# Shaping a nanobody against a Cohnella YugN-like protein

The surface covered by the nanobody in this study belonged to a YugN-like family protein from Cohnella. It was made up of β-strands, adjoining loops and parts of helices, and it offered a mixture of acidic, polar and hydrophobic side chains.

Target sequence: MLIENTGLNGTQVDLATLDESAEKVGFIRWQWEYTRATYDLKLTDAGTNSDYFLRFSTRAVEGRLENPDAILAIEAVYIGRATFPHGMEYESPVPQPILNTATLRLNELRQLLA

Starting nanobody sequence: QVQLVEYGGGSVQAGGYLRLSCVASGSINIAIRQGWYRQAPGKERELVASIFRRGRTKYADSVKGRFTISRDNAKNTVYLQMNSLKPEDTAVYYCAARATGPGGKKYWGQGTQVTVSS

Predicted complex (target, then binder):
């Protein structure tokens, strides 16, 4: 599911700062090309016995992701149920405890990037 | 909010030098990129020099080898050392900063006049 009104969408930041801030919150960067990456945070829910990924997508607006001075823009924030082995799906509802935790982590990230 | 103020403008003869300062105040002390732009009468504003958070610099071709951008983070100040000045360097010089955050906000100073006479 898309998460709106996070205060993160459109945020521009250098790669080094974003990596450092995202890591402090618990995100791990995944990169599949020179100009795009996602940052993933796995959240586990005992009630559904499932894992969920909180993800935000980025695009380089200047430079390439091999350069710590590259400038990234956060494009969107998503949450969905993790699927084996490393996928995500959006058909399952996200439990309210997971949404609450995701909101807290996104607020923490926003404050670090402020 | 961030406020930028330029200092050090003035008049000088060709071949001379000036040093501009840009002092930042407010809640953001270090930006992702800071720089200097200039605008001559009847021309569009152009980038002169920029400095990134990690210290990398870029220069317009017209000023390479003559101008140097530098930063003192303790003083929240960015400098432009302008050597071997030419009449074509005559312009209003603006300090700019690009901040981390929503929308990638860009802040501008009010400008300082640099006049180079032949």
């Amino acid at each position: 599911m898309l998460i709106e009104n996070t205060g993160l969408n459109g945020t521009q930041v250098d790669l080094a700062t974003l990596d450092e801030s995202a890591e402090k919150v618990g995100f791990i960067r995944w990169q599949w090309e020179y100009t795009r990456a996602t940052y993933d945070l796995k959240l586990t829910d005992a009630g559904t016995n499932s894992d969920y990924f909180l993800r935000f997508s980025t695009r380089a607006v200047e430079g390439r992701l091999e350069n710590p001075d590259a400038i990234l823009a956060i494009e969107a924030v998503y949450i969905g149920r993790a699927t084996f082995p490393h996928g995500m799906e959006y058909e399952s509802p996200v439990p309210q405890p997971i949404l609450n935790t995701a909101t807290l982590r996104l607020n923490e990230l926003r404050q670090l990037l402020a | 909010q961030v406020q930028l103020v330029e200092y050090g403008g003035g008049s000088v003869q060709a071949g001379g030098y000036l040093r501009l300062s840009c002092v930042a105040s407010g809640s953001i002390n270090i930006a992702i990129r800071q720089g200097w732009y200039r605008q001559a009468p009847g021309k569009e504003r152009e980038l002169v020099a920029s400095i990134f958070r990690r210290g990398r610099t870029k220069y317009a071709d017209s000023v390479k080898g003559r101008f140097t951008i530098s930063r003192d983070n303790a003083k929240n100040t960015v400098y432009l050392q302008m050597n071997s000045l030419k009449p074509e360097d005559t312009a209003v010089y603006y300090c700019a900063a690009r901040a981390t955050g929503p929308g990638g906000k860009k802040y501008w100073g009010q400008g300082t006049q640099v006049t180079v006479s032949s």

Every structure and every effect on binding described here was predicted by computer, and none was measured. Residues are numbered sequentially along each chain, not by an antibody scheme. In each round, a script made one or more swaps in the binding loops (CDRs) of the incumbent, the best design so far.

## 1. Phe52→Thr + Thr100→Ile

The starting nanobody could not be placed reliably on the target, so neither Phe52 in CDR2 nor Thr100 in CDR3 had assignable contacts. With both swaps, the modelled interaction got stronger, and the variant became the incumbent.

Thr52 hydrogen-bonded to and rested against target Asp69, while Ile100 lay against target Val13 and Leu113. A hydroxyl suits a carboxylate and a branched hydrocarbon suits a hydrophobic patch, so either swap, or both, could have contributed.

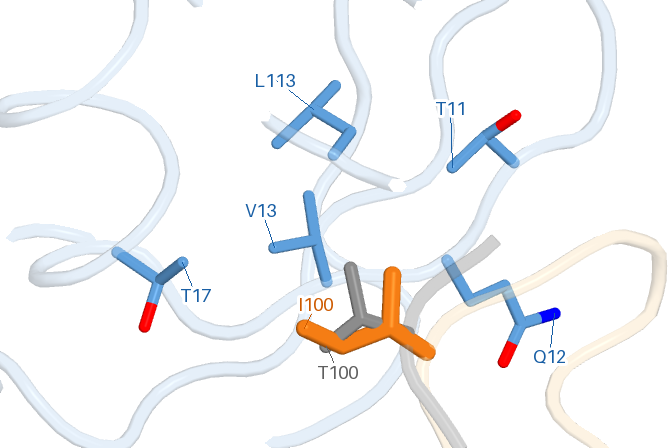
Thr100→Ile near target Val13 and Leu113, with the old side chain in gray, the new one in orange and target residues in blue. The close-ups each come from a single predicted structure, whose polar contacts are dashed; the text counts only contacts that most of the models share.

## 2. Arg56→Thr

Arg56 in CDR2 formed a salt bridge with target Asp69 and a hydrogen bond with target Asn67. Predicted affinity was essentially unchanged by the swap, and the incumbent stayed.

Thr56 hydrogen-bonded to target Asp69, while binder Arg54 lost contact with target Ala16. A short, neutral donor apparently served about as well as a charged one here.

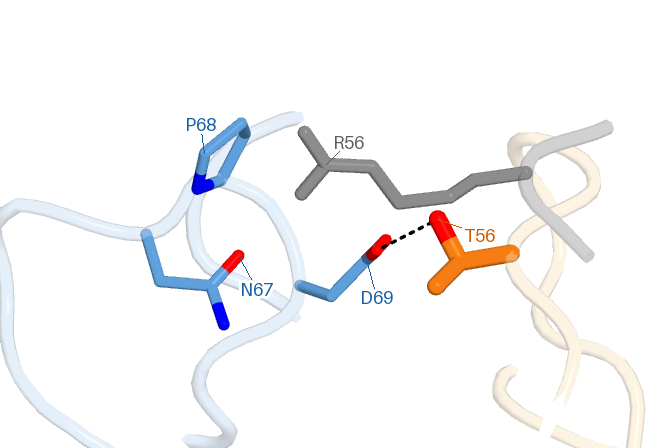
Arg56→Thr beside target Asn67, Pro68 and Asp69.

## 3. Ile32→Lys + Arg53→Tyr + Arg98→Lys + Gly101→Asn

Ile32 in CDR1 sat against target Val13, Asp14 and Ile71, and Arg53 in CDR2 touched and hydrogen-bonded to target Thr17. In CDR3, Arg98 engaged target Gln12, Glu62 and Ile71, while Gly101 paired backbone to backbone with target Gln12. The variant came out far behind in the prediction and was dropped.

It had no dependable binding position. Putting a charge into the largely hydrophobic surroundings of Ile32 was one plausible cause among the four swaps.

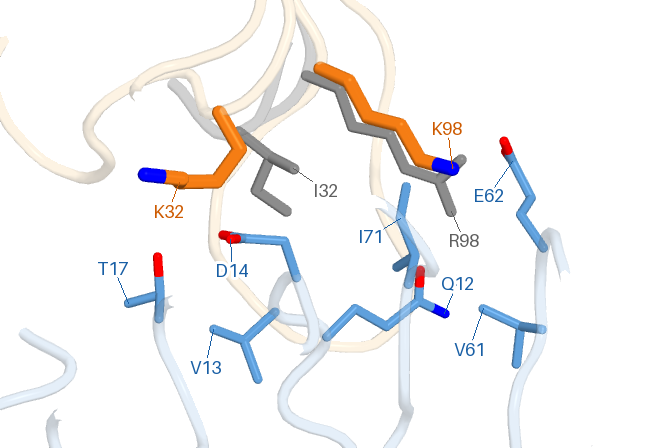
Ile32→Lys and Arg98→Lys, overlaid on the earlier design's pose, with target Gln12, Val13, Glu62 and Ile71.

## 4. Asn29→Pro + Ile32→Val + Arg53→Glu + Ile100→Leu

Asn29 in CDR1 grazed target Ala114, Arg53 bonded to target Thr17, and both isoleucines leaned on target Val13 and its surroundings. This combination badly underperformed in silico and was discarded.

Its placement became uncertain. Reshaped hydrophobic contacts, a new negative charge near an acidic surface or a proline-constrained loop could each have been responsible.

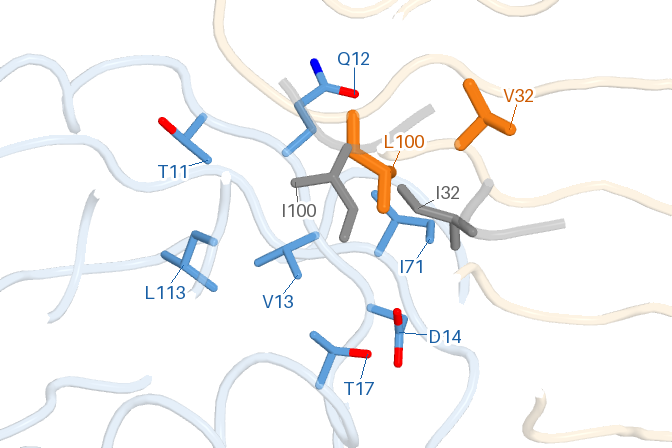
Ile100→Leu and Ile32→Val with target Val13, Ile71 and Leu113.

## 5. Gly101→Ser

Gly101 in CDR3 shared a backbone hydrogen bond with target Gln12. Predicted affinity was higher with serine, which was carried forward.

Ser101 made the same bond, so the contacts did not explain the gain. Serine is less flexible than glycine and may have steadied the loop against the target strand.

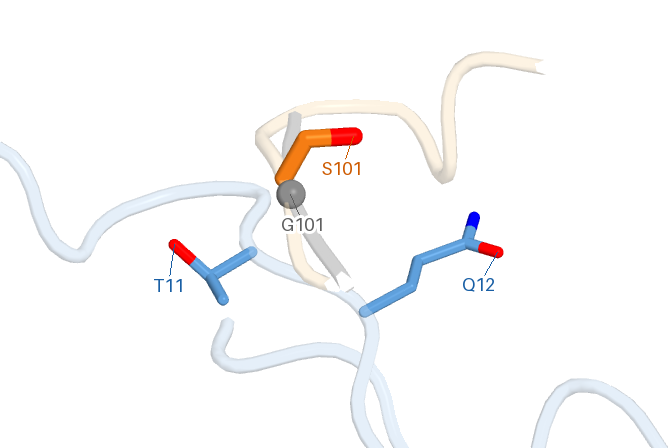
Gly101→Ser next to target Thr11 and Gln12.

## 6. Thr52→Asn + Pro102→Thr

Thr52 hydrogen-bonded to target Asp69, while Pro102 in CDR3 only brushed target Asn9, Gly10 and Thr11. The modelled interaction got much weaker, and neither swap was kept.

No trustworthy complex emerged. Asparagine can donate hydrogen bonds too, but its shape may have fitted poorly, or losing proline may have loosened CDR3.

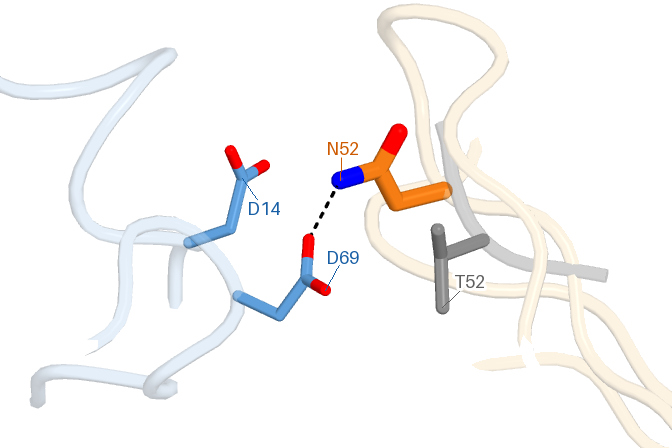
Thr52→Asn with target Asp14 and Asp69.

## 7. Arg53→Phe + Gly103→His

Arg53 hydrogen-bonded to target Thr17, and the backbone of Gly103 in CDR3 bonded to that of target Gly10. Together, these swaps were expected to hurt severely, so the incumbent stood.

The variant's contacts could not be assigned. Phenylalanine cannot supply arginine's side-chain hydrogen bond, and histidine may have crowded the closely paired backbones.

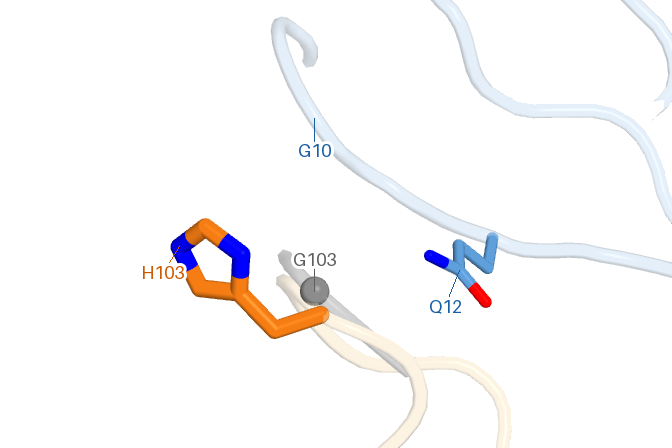
Gly103→His near target Gly10 and Gln12.

## 8. Arg33→Glu + Arg98→Tyr

Arg33 in CDR1 and Arg98 in CDR3 both formed salt bridges with target Glu62. Predicted affinity was far lower after the swaps, and the arginines stayed.

The nanobody lacked a well-defined position. Electrostatics offered a likely reason, since the target glutamate lost its positive partners and one of them became a repelling charge.

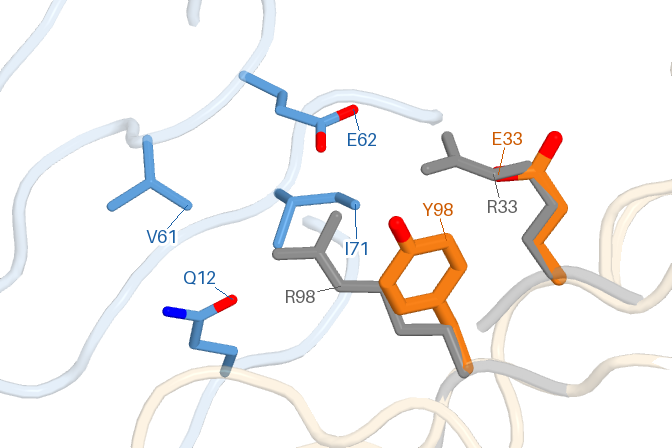
Arg98→Tyr and Arg33→Glu, overlaid on the earlier design's pose, with target Gln12, Glu62 and Ile71.

## 9. Ala31→Pro

Ala31 in CDR1 had no consistent contact with the target. The proline variant came out ahead in the prediction and took over as incumbent.

Pro31 did not engage the target either, but binder Asn29 now rested on target Ala114 and hydrogen-bonded to the backbone of target Leu113 and Ala114. Proline probably acted indirectly, shaping the loop so that a neighbour was better placed.

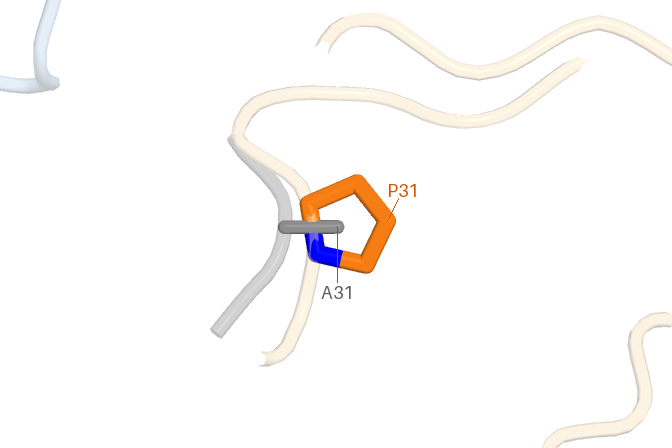
Ala31→Pro, with no target residue near enough to be drawn.

## 10. Ile32→Tyr

Ile32 nestled among target Gln12, Val13 and Ile71. This single swap made the modelled interaction far weaker and was rejected.

The complex was no longer predicted with confidence. Tyrosine's large, polar-tipped ring probably did not fit a space that suited isoleucine.

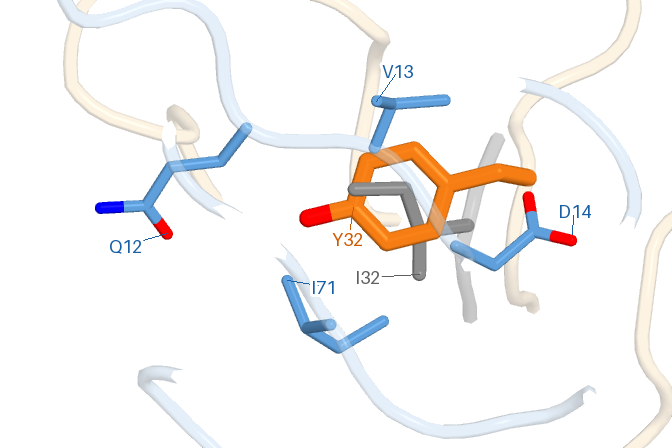
Ile32→Tyr with target Gln12, Val13, Asp14 and Ile71.

## 11. Ser101→Gln + Gly104→Thr

In CDR3, Ser101 held the backbone bond to target Gln12, which Gly104 touched lightly. The pair fell far behind in the prediction and was set aside.

No reliable arrangement was found. Added bulk at either position might have disturbed the pairing with the target strand.

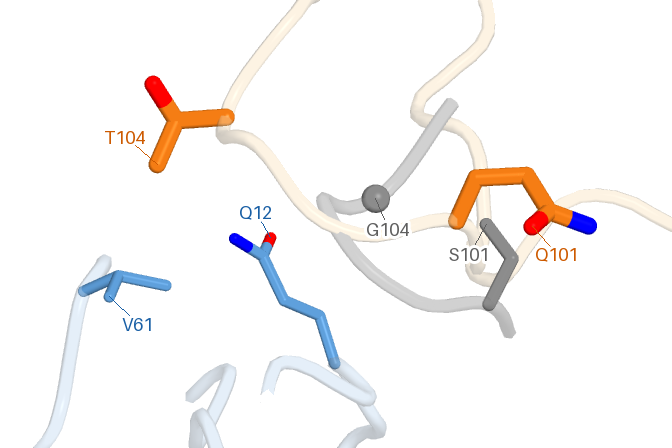
Ser101→Gln and Gly104→Thr near target Gln12 and Val61.

## 12. Pro102→Ile + Lys106→Glu

Pro102 skimmed target Asn9, Gly10 and Thr11, while Lys106, further along CDR3, had no lasting target contact. The variant outperformed the incumbent in silico and replaced it.

Ile102 settled against target Gly10, and Glu106 remained unengaged. Glycine leaves its backbone exposed, which may have given isoleucine a surface to cover, though the charge reversal could also have mattered.

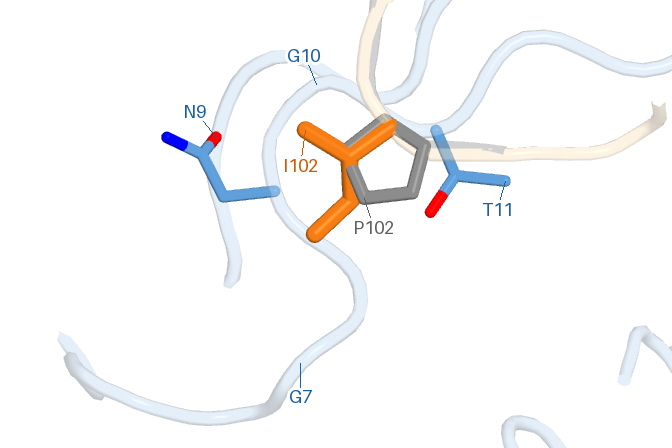
Pro102→Ile beside target Gly7, Asn9, Gly10 and Thr11.

## 13. Arg54→Tyr

Arg54 in CDR2 lay across target Ala16, Pro68 and Asp69. Tyrosine gave lower predicted affinity and was not adopted.

Tyr54 touched target Ala16 and Thr17 and hydrogen-bonded to target Thr17 and Glu20. These new bonds apparently did not make up for leaving the target's Pro68–Asp69 loop, or for removing a positive charge near acidic residues.

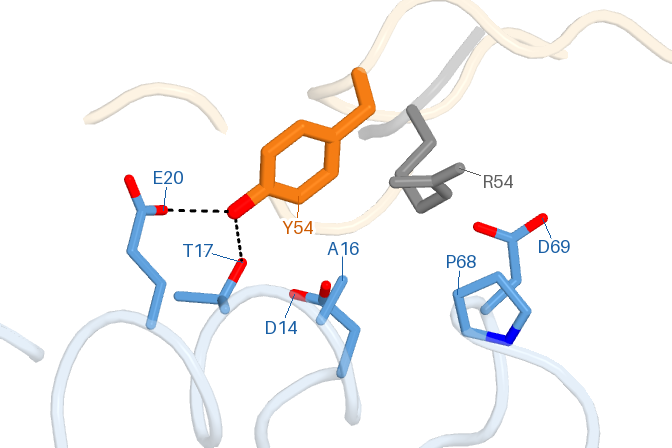
Arg54→Tyr with target Ala16, Thr17, Glu20, Pro68 and Asp69.

## 14. Arg98→Lys

Arg98 hydrogen-bonded to target Gln12, formed a salt bridge with target Glu62 and leaned on target Ile71. Lysine came out about level in the prediction, so arginine remained.

Lys98 kept the hydrogen bond and the packing but lost the salt bridge. That bridge seemed dispensable, perhaps because binder Arg33 still paired with the same glutamate.

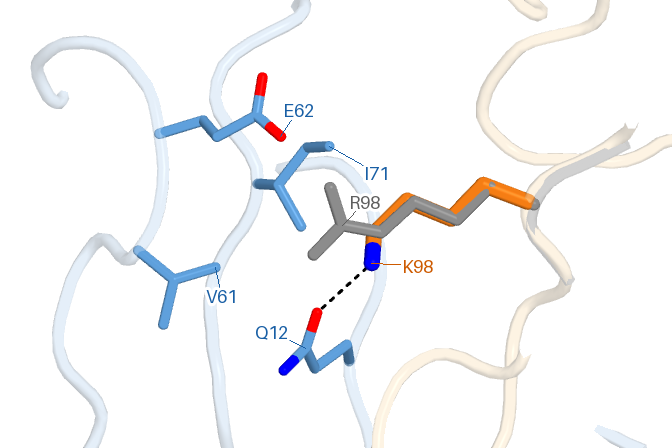
Arg98→Lys among target Gln12, Val61, Glu62 and Ile71.

## 15. Asn29→Gln + Arg33→Lys + Arg56→Thr + Ala99→Met

Asn29 touched target Ala114 and bonded to its backbone. Arg33 and Arg56 formed salt bridges with target Glu62 and Asp69, respectively, and Ala99 in CDR3 grazed target Gln12. As a set, the swaps were expected to help, and all four were kept.

Lys33 preserved its salt bridge, and Thr56 hydrogen-bonded to target Asp69. Gln29 only brushed target Leu113 and Ala114, as Met99 did target Gln12. These contacts gave no clear reason for the gain.

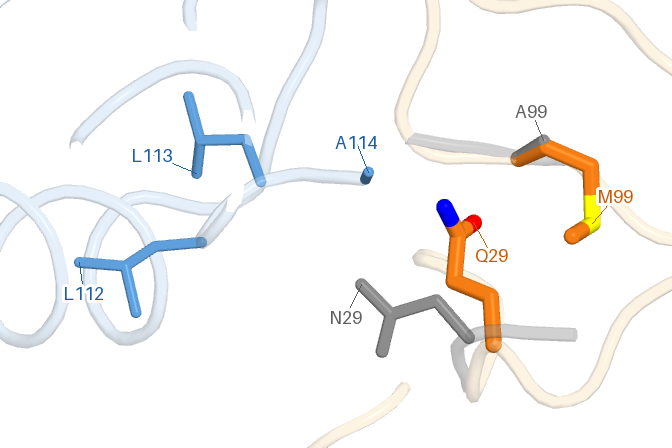
Asn29→Gln and Ala99→Met, with target Leu112, Leu113 and Ala114.

## 16. Lys33→Thr + Thr52→Ile

Lys33 paired with target Glu62, and Thr52 hydrogen-bonded to target Asp69. Predicted affinity was much lower, and the incumbent held.

Thr33 made no consistent contact, and Ile52 touched target Asp69 without a hydrogen bond. Binder Ile32, Arg54 and Thr56 also lost their respective interactions with target Gln12, Ala16 and Asp69. Removing partners of the acidic residues may have loosened the wider interface.

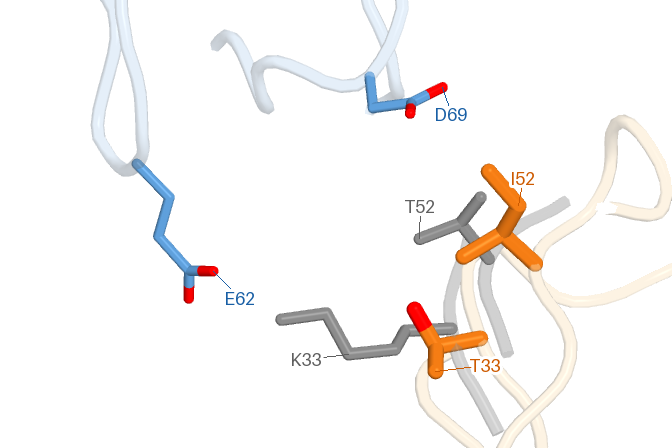
Thr52→Ile and Lys33→Thr with target Glu62 and Asp69.

## The best design and what the target favored

The best design came from round 15 and was far ahead of the start in the prediction, with a confidently modelled interface. It carried Asn29→Gln + Ala31→Pro + Arg33→Lys + Phe52→Thr + Arg56→Thr + Ala99→Met + Thr100→Ile + Gly101→Ser + Pro102→Ile + Lys106→Glu.

Final sequence: QVQLVEYGGGSVQAGGYLRLSCVASGSIQIPIKQGWYRQAPGKERELVASITRRGTTKYADSVKGRFTISRDNAKNTVYLQMNSLKPEDTAVYYCAARMISIGGKEYWGQGTQVTVSS

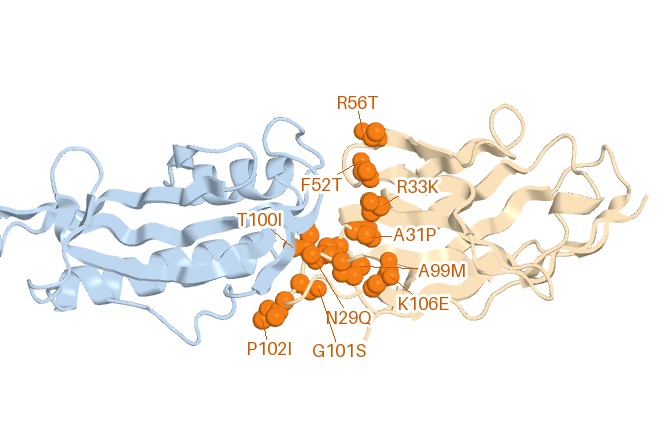
The whole final complex, with the target in pale blue, the binder in pale orange and side chains that differ from the start as orange spheres.

The predictions favored a CDR3 that paired with the backbone of target Gly10 and Gln12 through small residues, Gly103 and Ser101, with Ile102 between them. They favored isoleucine at binder positions 32 and 100 to cover target Val13, Ile71 and Leu113, and proline at 31, probably for loop shape.

Around this core, they favored a positive side chain at binder position 33 for target Glu62, threonine at 52 for target Asp69, and a donor at 56, either threonine or arginine, for the same aspartate. Arginine suited position 53, facing target Thr17, and position 54, against target Ala16, Pro68 and Asp69. At 98, either arginine or lysine reached target Gln12 and Ile71.

The clearest things to avoid, according to the predictions, were tyrosine at binder positions 32 and 54, each tested alone. Combined swaps also argued, less directly, against removing the positive charge at 33, replacing Thr52 or Arg53, and adding bulk at 101, 103 or 104.